Q: How does the starting design, a 94-residue minibinder, sit on its target, a plasmid stabilization system protein?

Target: MKYKAIVRHEAENDLKEAFSWYEDKRKGLGYDFLLQIDAGIRFIERNPKIHPEEYKRTRKHLIKRFPYKIIYLVEQEKIIVLAVIHSRRSSKIIKKRIEIS

Starting design: SEEEKKRLEKAMKFAAELLKEAKEKGMSAEEFKKLVESKRPELLKEIGKDDKDAEKKFAELLTRALALFIAANFLSPEGYEEFAKRFVEKVLKQ

Structure prediction before any mutation:
Amino acid sequence: MKYKAIVRHEAENDLKEAFSWYEDKRKGLGYDFLLQIDAGIRFIERNPKIHPEEYKRTRKHLIKRFPYKIIYLVEQEKIIVLAVIHSRRSSKIIKKRIEIS
Amino acid sequence: SEEEKKRLEKAMKFAAELLKEAKEKGMSAEEFKKLVESKRPELLKEIGKDDKDAEKKFAELLTRALALFIAANFLSPEGYEEFAKRFVEKVLKQ
């Protein structure tokens, strides 16, 4: 059975914020961003363990075209998307998101 | 320009109606893409048939509609409703 991604509400908020930021920059750019996020999530579902474990067993995937990374956990047959943040930000900013789960 | 803004508003309304129909009918992403493509003549008419940028503008609309359709795959129903409502409120403010 293949892995299925579950996007946590905090990561949903990350996506909404990034979308708004890109739309303020140029109309249509936010939708291009969402397409790259979806492509990244599908890649992770097919290759859940391709990236090394880092801070608190999380893994990170850099998306194309945009300086953002998807921070996720692999649990049983699920991908838990904890955050979508700028690639230069430390994964440690999601410390409380991990503790809540 | 004001005319470009009005055409954008019309095109966004058309795409939003297609998206709503597609979600109500439970379409796959491929079915939704075909739906939007089947409306190419109507969308090009709204954009301006003799506009040399019409093909580019159609591609941008298709990309936007597909992005929203895809976002429904990973946003919660509440999250998606909030996202889509904000988009509609911005364009169709009363």
């Amino acid at each position: 059975m293949k892995y299925k991604a579950i996007v946590r509400h905090e990561a949903e908020n990350d996506l909404k914020e990034a979308f708004s930021w890109y739309e303020d920059k140029r109309k249509g750019l936010g939708y291009d961003f969402l397409l790259q996020i979806d492509a990244g999530i599908r890649f992770i579902e097919r290759n859940p363990k391709i990236h090394p474990e880092e801070y608190k067993r999380t893994r990170k995937h850099l998306i194309k075209r945009f300086p953002y990374k998807i921070i996720y956990l692999v649990e049983q047959e699920k991908i838990i998307v904890l955050a979508v943040i700028h690639s230069r930000r430390s994964s440690k900013i999601i410390k409380k998101r991990i503790e809540i789960s | 320009s004001e005319e470009e803004k009005k055409r954008l508003e019309k095109a966004m309304k058309f795409a939003a109606e297609l998206l709503k129909e597609a979600k109500e009918k439970g379409m796959s992403a491929e079915e939704f893409k075909k739906l939007v493509e089947s409306k190419r003549p109507e969308l090009l008419k709204e954009i301006g048939k003799d506009d040399k940028d019409a093909e580019k503008k159609f591609a941008e609309l298709l990309t936007r509609a597909l992005a929203l359709f895809i976002a429904a795959n990973f946003l919660s129903p509440e999250g998606y409703e909030e996202f889509a409502k904000r988009f509609v409120e911005k364009v169709l403010k009363q």

A: The structures and the effect of every change are inferred from computational predictions, not measured. The binder lays helices 3 and 4 across a mostly helical face of the target. Binder F74 rests against target V7, L15, D38 and I41, and binder F83 against target F19 and L34. Binder R64, A67 and F87 gather around target Y31, while binder I70 meets target D38. On the polar side, binder S76 hydrogen-bonds to target E12, and binder E82 forms a salt bridge with target K16.

Each step makes one change to the parent sequence, meaning the best binder so far, and is compared with it.

Q: Is F74Q bad news for binding?

A: Yes, predicted binding suffers. This helix 3 phenylalanine lies on a largely hydrophobic patch that includes target V7, L15 and I41. With glutamine, the binder has no reliable placement, so the cause is uncertain, though a long, flexible amide may fit the patch poorly. The parent sequence stays.

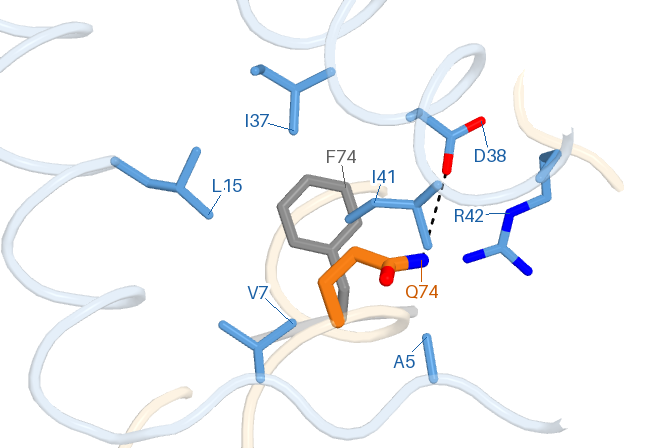
F74Q near target V7, L15, D38 and I41, with the old side chain in gray, the new one in orange and target residues in blue. Each close-up shows one of several predicted models, with close polar atoms joined by dashes; the discussion ignores those that don't recur across predictions.

Q: Say what F83Y does to the interaction with the target.

A: It loosens the modelled interaction and is dropped. From helix 4, F83 presses against target F19 and L34. Tyrosine adds only a hydroxyl, yet the bound arrangement becomes uncertain. Perhaps that nonpolar spot has neither room nor a hydrogen-bond partner for it.

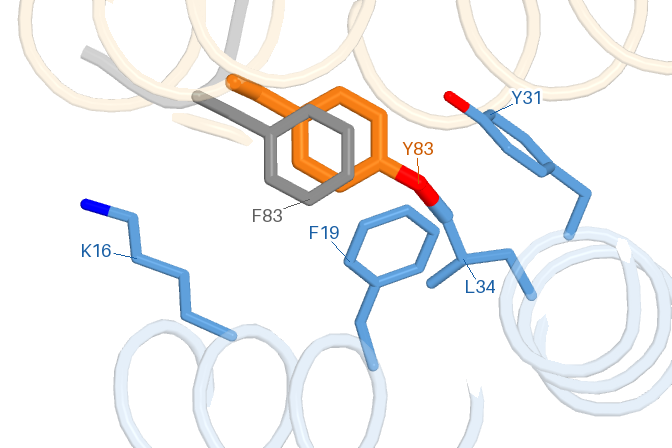
F83Y with target K16, F19, Y31 and L34.

Q: Does L19V help or hurt?

A: It helps, according to the prediction. Neither leucine nor valine at this helix 1 position keeps in contact with the target. Elsewhere, binder E60 now leans on target K27, and binder F83 and R86 on target K16. The smaller side chain may let the binder's helices settle differently. L19V joins the parent sequence.

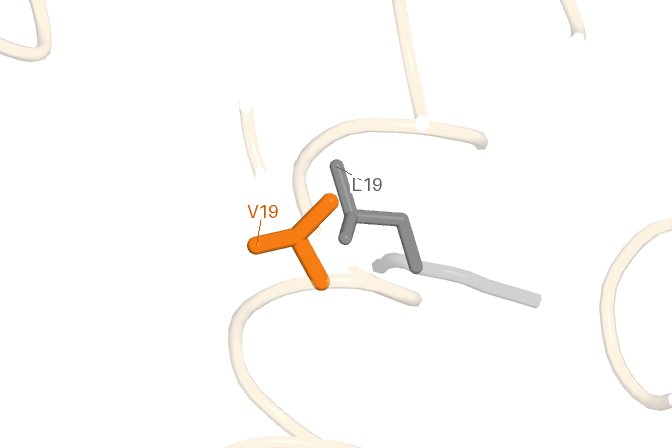
L19V, with no target residue near enough to draw.

Q: Verdict on L62S?

A: Neutral, as computed. Position 62 is on helix 3, but neither side chain consistently reaches the target. Binder A67 loses its packing against target F19 at no evident cost. The parent sequence keeps leucine.

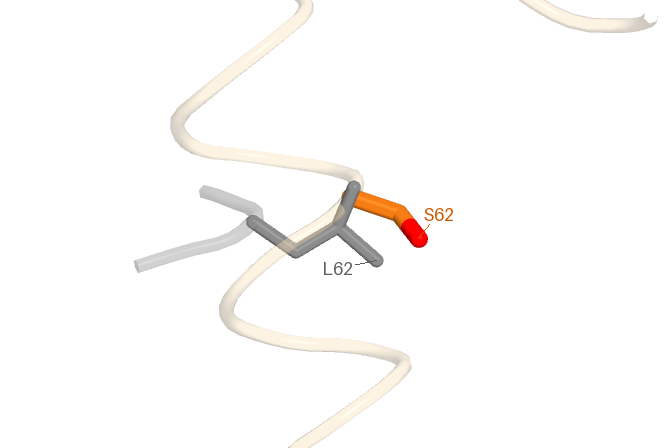
L62S, with no target residue within drawing range.

Q: Is binding better after F83K, or not?

A: Not. It's predicted to be far worse. The phenylalanine ring fits among target K16, F19 and L34, whereas the lysine variant cannot be placed with confidence. A positive charge probably sits badly beside hydrophobic residues and another lysine. F83 stays.

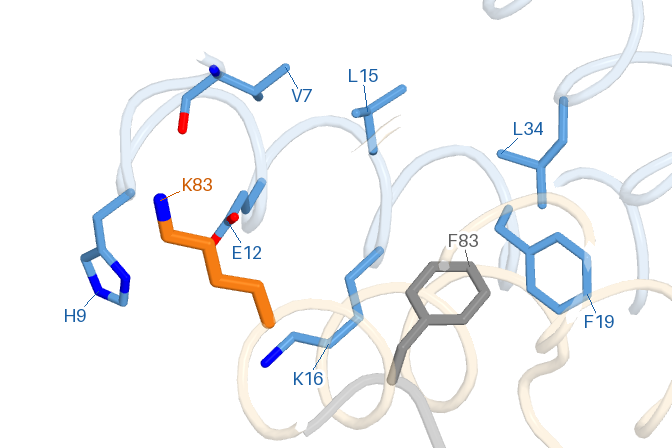
F83K laid onto the earlier design's pose, near target L15, K16, F19 and L34.

Q: Real talk, is E60D bad news?

A: No, the prediction is neutral news. E60, on helix 3, lies against target K27 and forms a salt bridge with it. Aspartate keeps the charge but is a carbon shorter and only grazes the lysine. That bridge seems to contribute little, and the parent sequence is unchanged.

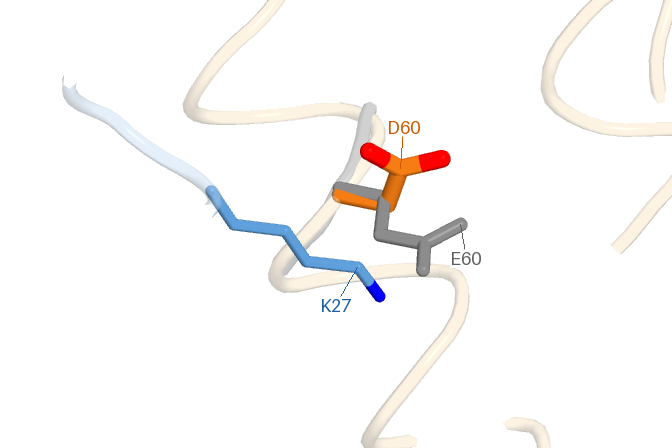
E60D beside target K27.

Q: What does G79N do to the interaction?

A: It loosens it greatly in the model. G79, on helix 4, just brushes target E12, and with asparagine no dependable bound arrangement emerges. Having no side chain may let glycine approach the target closely here, although there are no new contacts to confirm that. Glycine is retained.

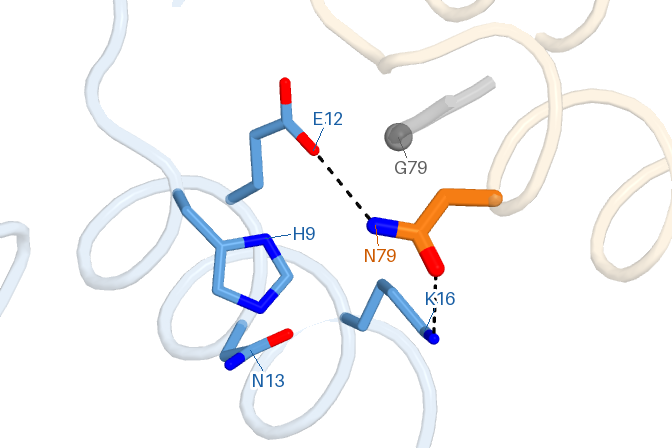
G79N with target H9, E12, N13 and K16.

Q: Does F74L help or hurt?

A: It helps a great deal, by prediction. The ring touches target L15, I37, D38 and I41, while leucine packs only against D38. Other parts of the interface shift, however. Binder F87 reaches target E23 and binder K90 hydrogen-bonds to target S20. Near target K27, binder E60 loses its packing and binder R64 brings a like charge close. A smaller residue may allow helix 4 to seat better, outweighing those costs. F74L is carried forward with L19V.

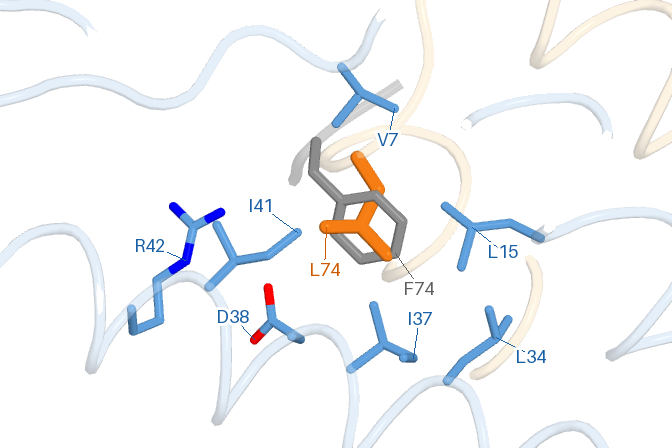
F74L among target V7, L15, I37, D38 and I41.

Q: Verdict on I70S?

A: Strongly detrimental to predicted binding. I70, on helix 3, nestles against target Y31, L34 and L35. Serine instead touches and hydrogen-bonds to target D38, and binder T63 and L66 come off target Y31. The new polar bond apparently cannot replace the lost hydrophobic surface, so isoleucine stays.

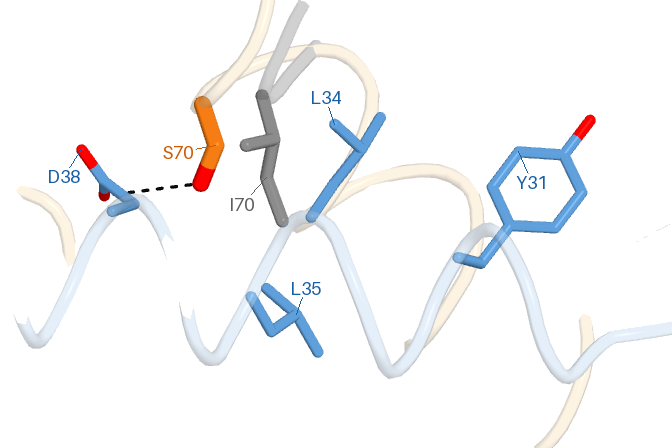
I70S with target Y31, L34, L35 and D38.

Q: Is binding better after F87R?

A: No, it's computed to be much worse. F87, on helix 4, spans target F19 and E23. Arginine keeps only F19 and forms no salt bridge with E23, despite the opposite charge. At target Y31, binder R64 and L68 replace T63 and L66, suggesting that the binder sits differently without the ring. The change is dropped.

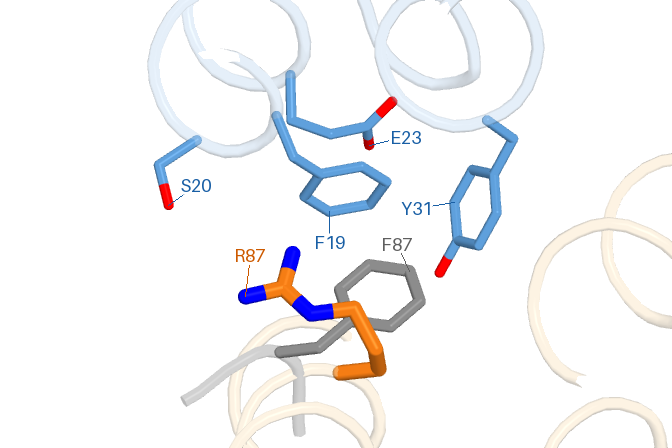
F87R near target F19, S20, E23 and Y31.

Q: Is L66I bad news for binding?

A: Yes, modelled binding suffers badly. Leucine at this helix 3 position rests on target Y31, but isoleucine only skims target L35. Binder T63 also leaves target Y31 as binder M12 and R64 move in. The two side chains are isomers, so shape is the likely issue: isoleucine branches closer to the backbone. L66 remains.

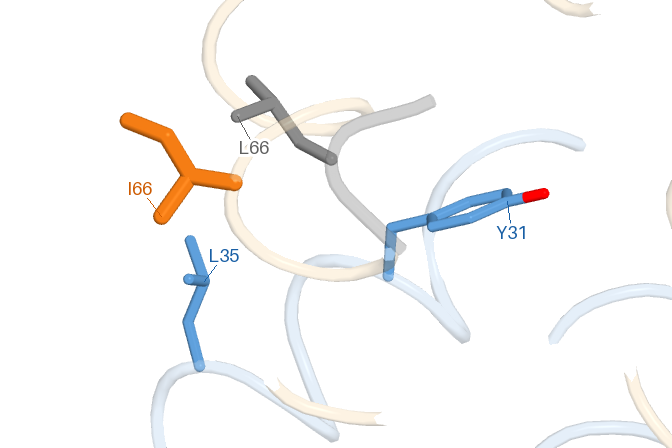
L66I beside target Y31 and L35.

Q: Say what G79Y does to the interaction.

A: It is predicted to loosen it sharply. In this parent sequence, G79 makes a backbone hydrogen bond with target K16. Tyrosine trades that for packing against target E12, N13 and K16 and a hydrogen bond to N13. Farther away, binder A67 loses target F19 and binder I70 loses target Y31. The bulky ring may gain local contacts by displacing the central ones. It is not kept.

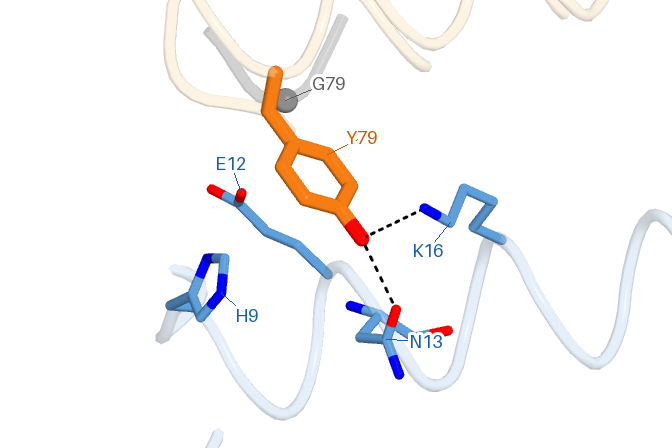
G79Y with target H9, E12, N13 and K16.

Q: Does G79E help or hurt?

A: It hurts heavily in the prediction. Glutamate replaces the backbone bond to target K16 with a salt bridge, but also puts its negative charge near target E12. Binder A67, I70 and F87 lose their contacts with target F19, Y31 and E23, respectively. Repulsion and crowding may both contribute, and the parent sequence keeps glycine.

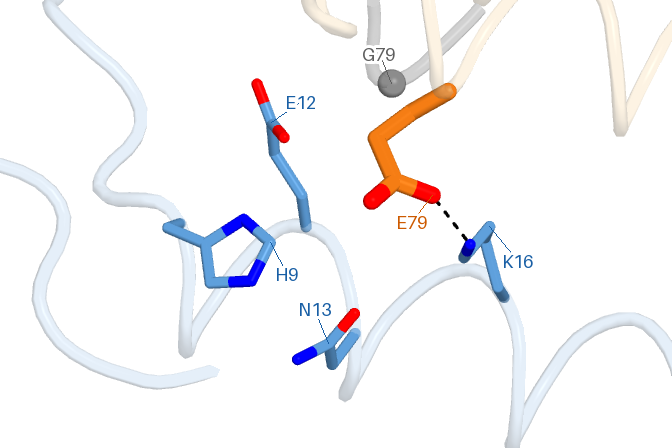
G79E near target H9, E12, N13 and K16.

Q: Verdict on A29L?

A: Beneficial, as modelled. Alanine on helix 2 has no lasting contact with the target, while leucine lightly touches target Y31 and L35. It may extend the edge of the hydrophobic patch or support the binder's own packing, though such faint contacts don't fully explain the gain. A29L joins the parent sequence.

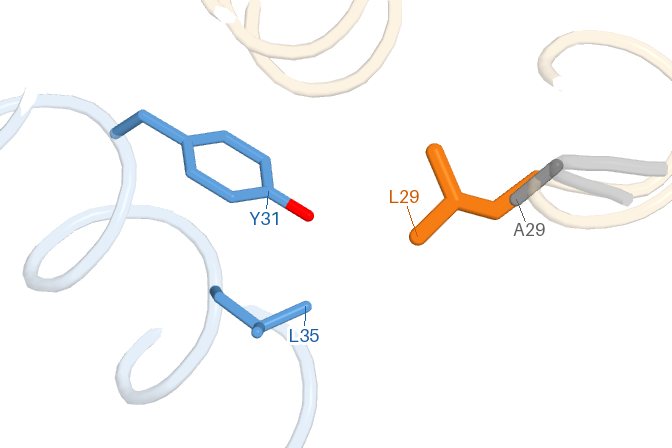
A29L beside target Y31 and L35.

Q: Is binding better after F87V, or not?

A: Not. Expected binding is far worse. Valine keeps target F19 and touches target Y31, but gives up the ring's contact with target E23. Along helix 4, binder G79 and F83 lose their hold on target K16, and binder K90 loses its hydrogen bond to target S20. Hydrophobicity alone seems insufficient without the ring's reach, so F87 stays.

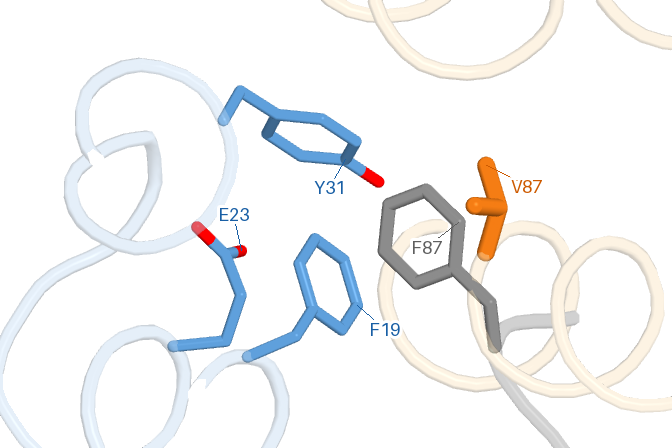
F87V with target F19, E23 and Y31.

Q: Is L74N bad news?

A: No, it's neutral news for predicted binding. In the current parent sequence, leucine makes only glancing contacts with the patch around target V7, I37 and I41. Asparagine, similar in size, hydrogen-bonds to target D38 and R42, which may be an even trade. Leucine is retained.

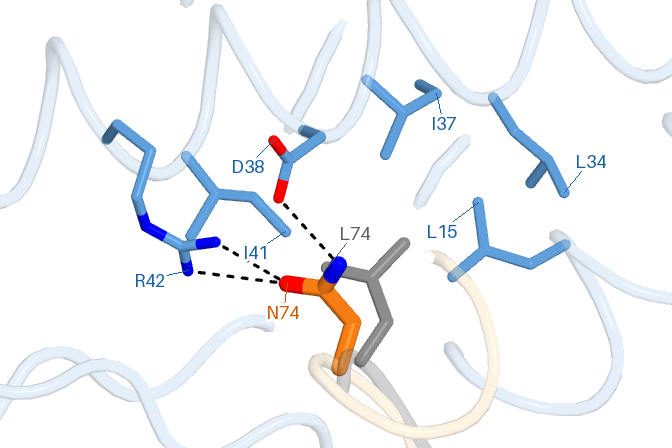
L74N among target L15, I37, D38, I41 and R42.

Q: What does N73Q do to the interaction?

A: Nothing notable; the computed interaction holds. N73, on helix 3, scarcely reaches target R42, and the longer glutamine finds no consistent partner. There seems little to lose here, and the parent sequence stays as it is.

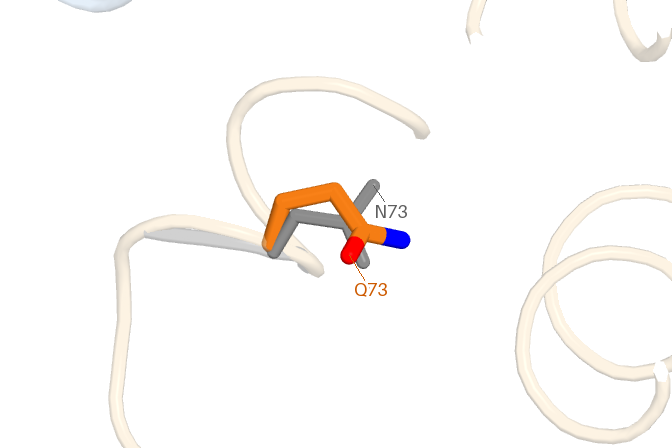
N73Q, with no target residue close enough to show.

Q: On the parent sequence that now carries A29L, does G79E help or hurt?

A: Neither, the prediction says. Glutamate again swaps the backbone bond for a salt bridge with target K16 and sits close to target E12. This time binder A67, I70 and F87 keep their contacts. Binder L74 gains target L15 and binder L75 gains target K16, while binder E60 loses its bridge to target K27 and binder F83 leaves target L34. Only A29L separates the two backgrounds, so it may steady the interface enough to tolerate glutamate. Glycine stays.

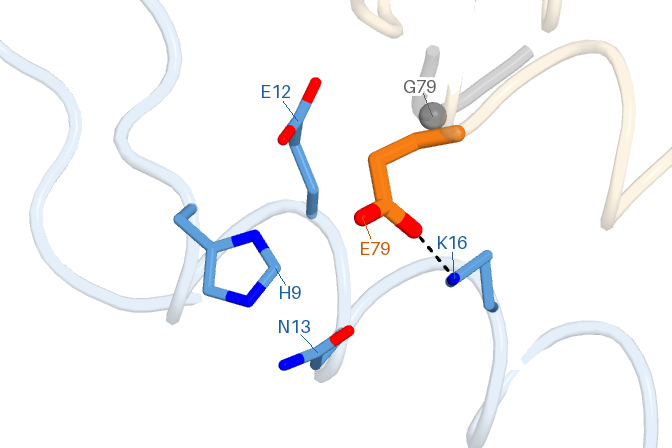
G79E alongside target H9, E12, N13 and K16.

Q: Verdict on L74H?

A: Neutral in the model, so it isn't adopted. In place of leucine's light contacts, histidine hydrogen-bonds to target D38 and packs against D38 and I41. Together with asparagine, this suggests that polarity is acceptable here when it finds a partner. Glutamine's poorer showing could reflect its geometry or its different parent sequence.

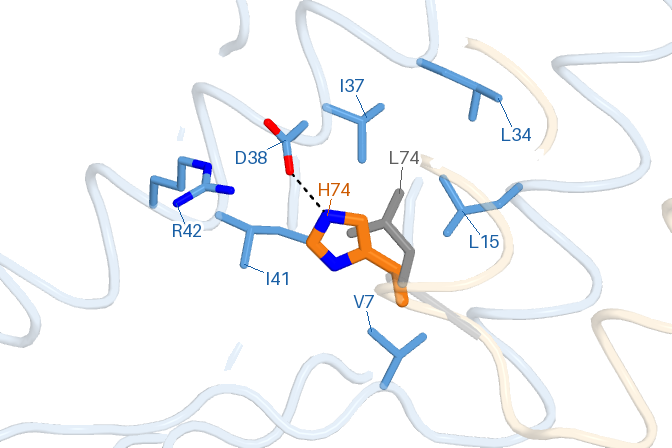
L74H among target V7, L15, D38, I41 and R42.

Q: Which design ranks best overall?

A: The one carrying L19V, A29L and F74L. It is predicted to bind far better than the start, and its interface is modelled with confidence.

Final design: SEEEKKRLEKAMKFAAELVKEAKEKGMSLEEFKKLVESKRPELLKEIGKDDKDAEKKFAELLTRALALFIAANLLSPEGYEEFAKRFVEKVLKQ

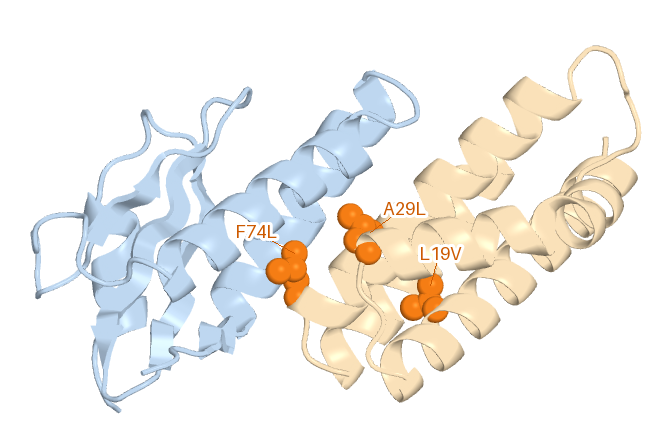
The whole final complex, with the target in pale blue, the binder in pale orange and the side chains changed by L19V, A29L and F74L as orange spheres.

Q: So what does this target want from a binder?

A: The predictions favor well-shaped hydrophobic cover over target F19, Y31, L34 and L35. On the binder, that means leucine at 66 and isoleucine at 70, flanked by T63 and A67, with phenylalanines at 83 and 87. Around them, binder S76 pairs with target E12, binder E82 with target K16, and binder K90 with target S20 and D24, although no step tests those positions directly.

At binder position 74, the predictions prefer leucine to the larger phenylalanine, with asparagine and histidine doing about as well as leucine. They also favor valine at 19 and leucine at 29, despite little or no direct contact. Glycine is safest at 79, where glutamate is tolerated only alongside A29L.

They argue against asparagine or tyrosine at binder position 79, a hydroxyl or positive charge at 83, arginine or valine at 87, serine at 70, and even isoleucine at 66. A new hydrogen bond or salt bridge is not expected to pay off if it disturbs the packing on target F19 and Y31.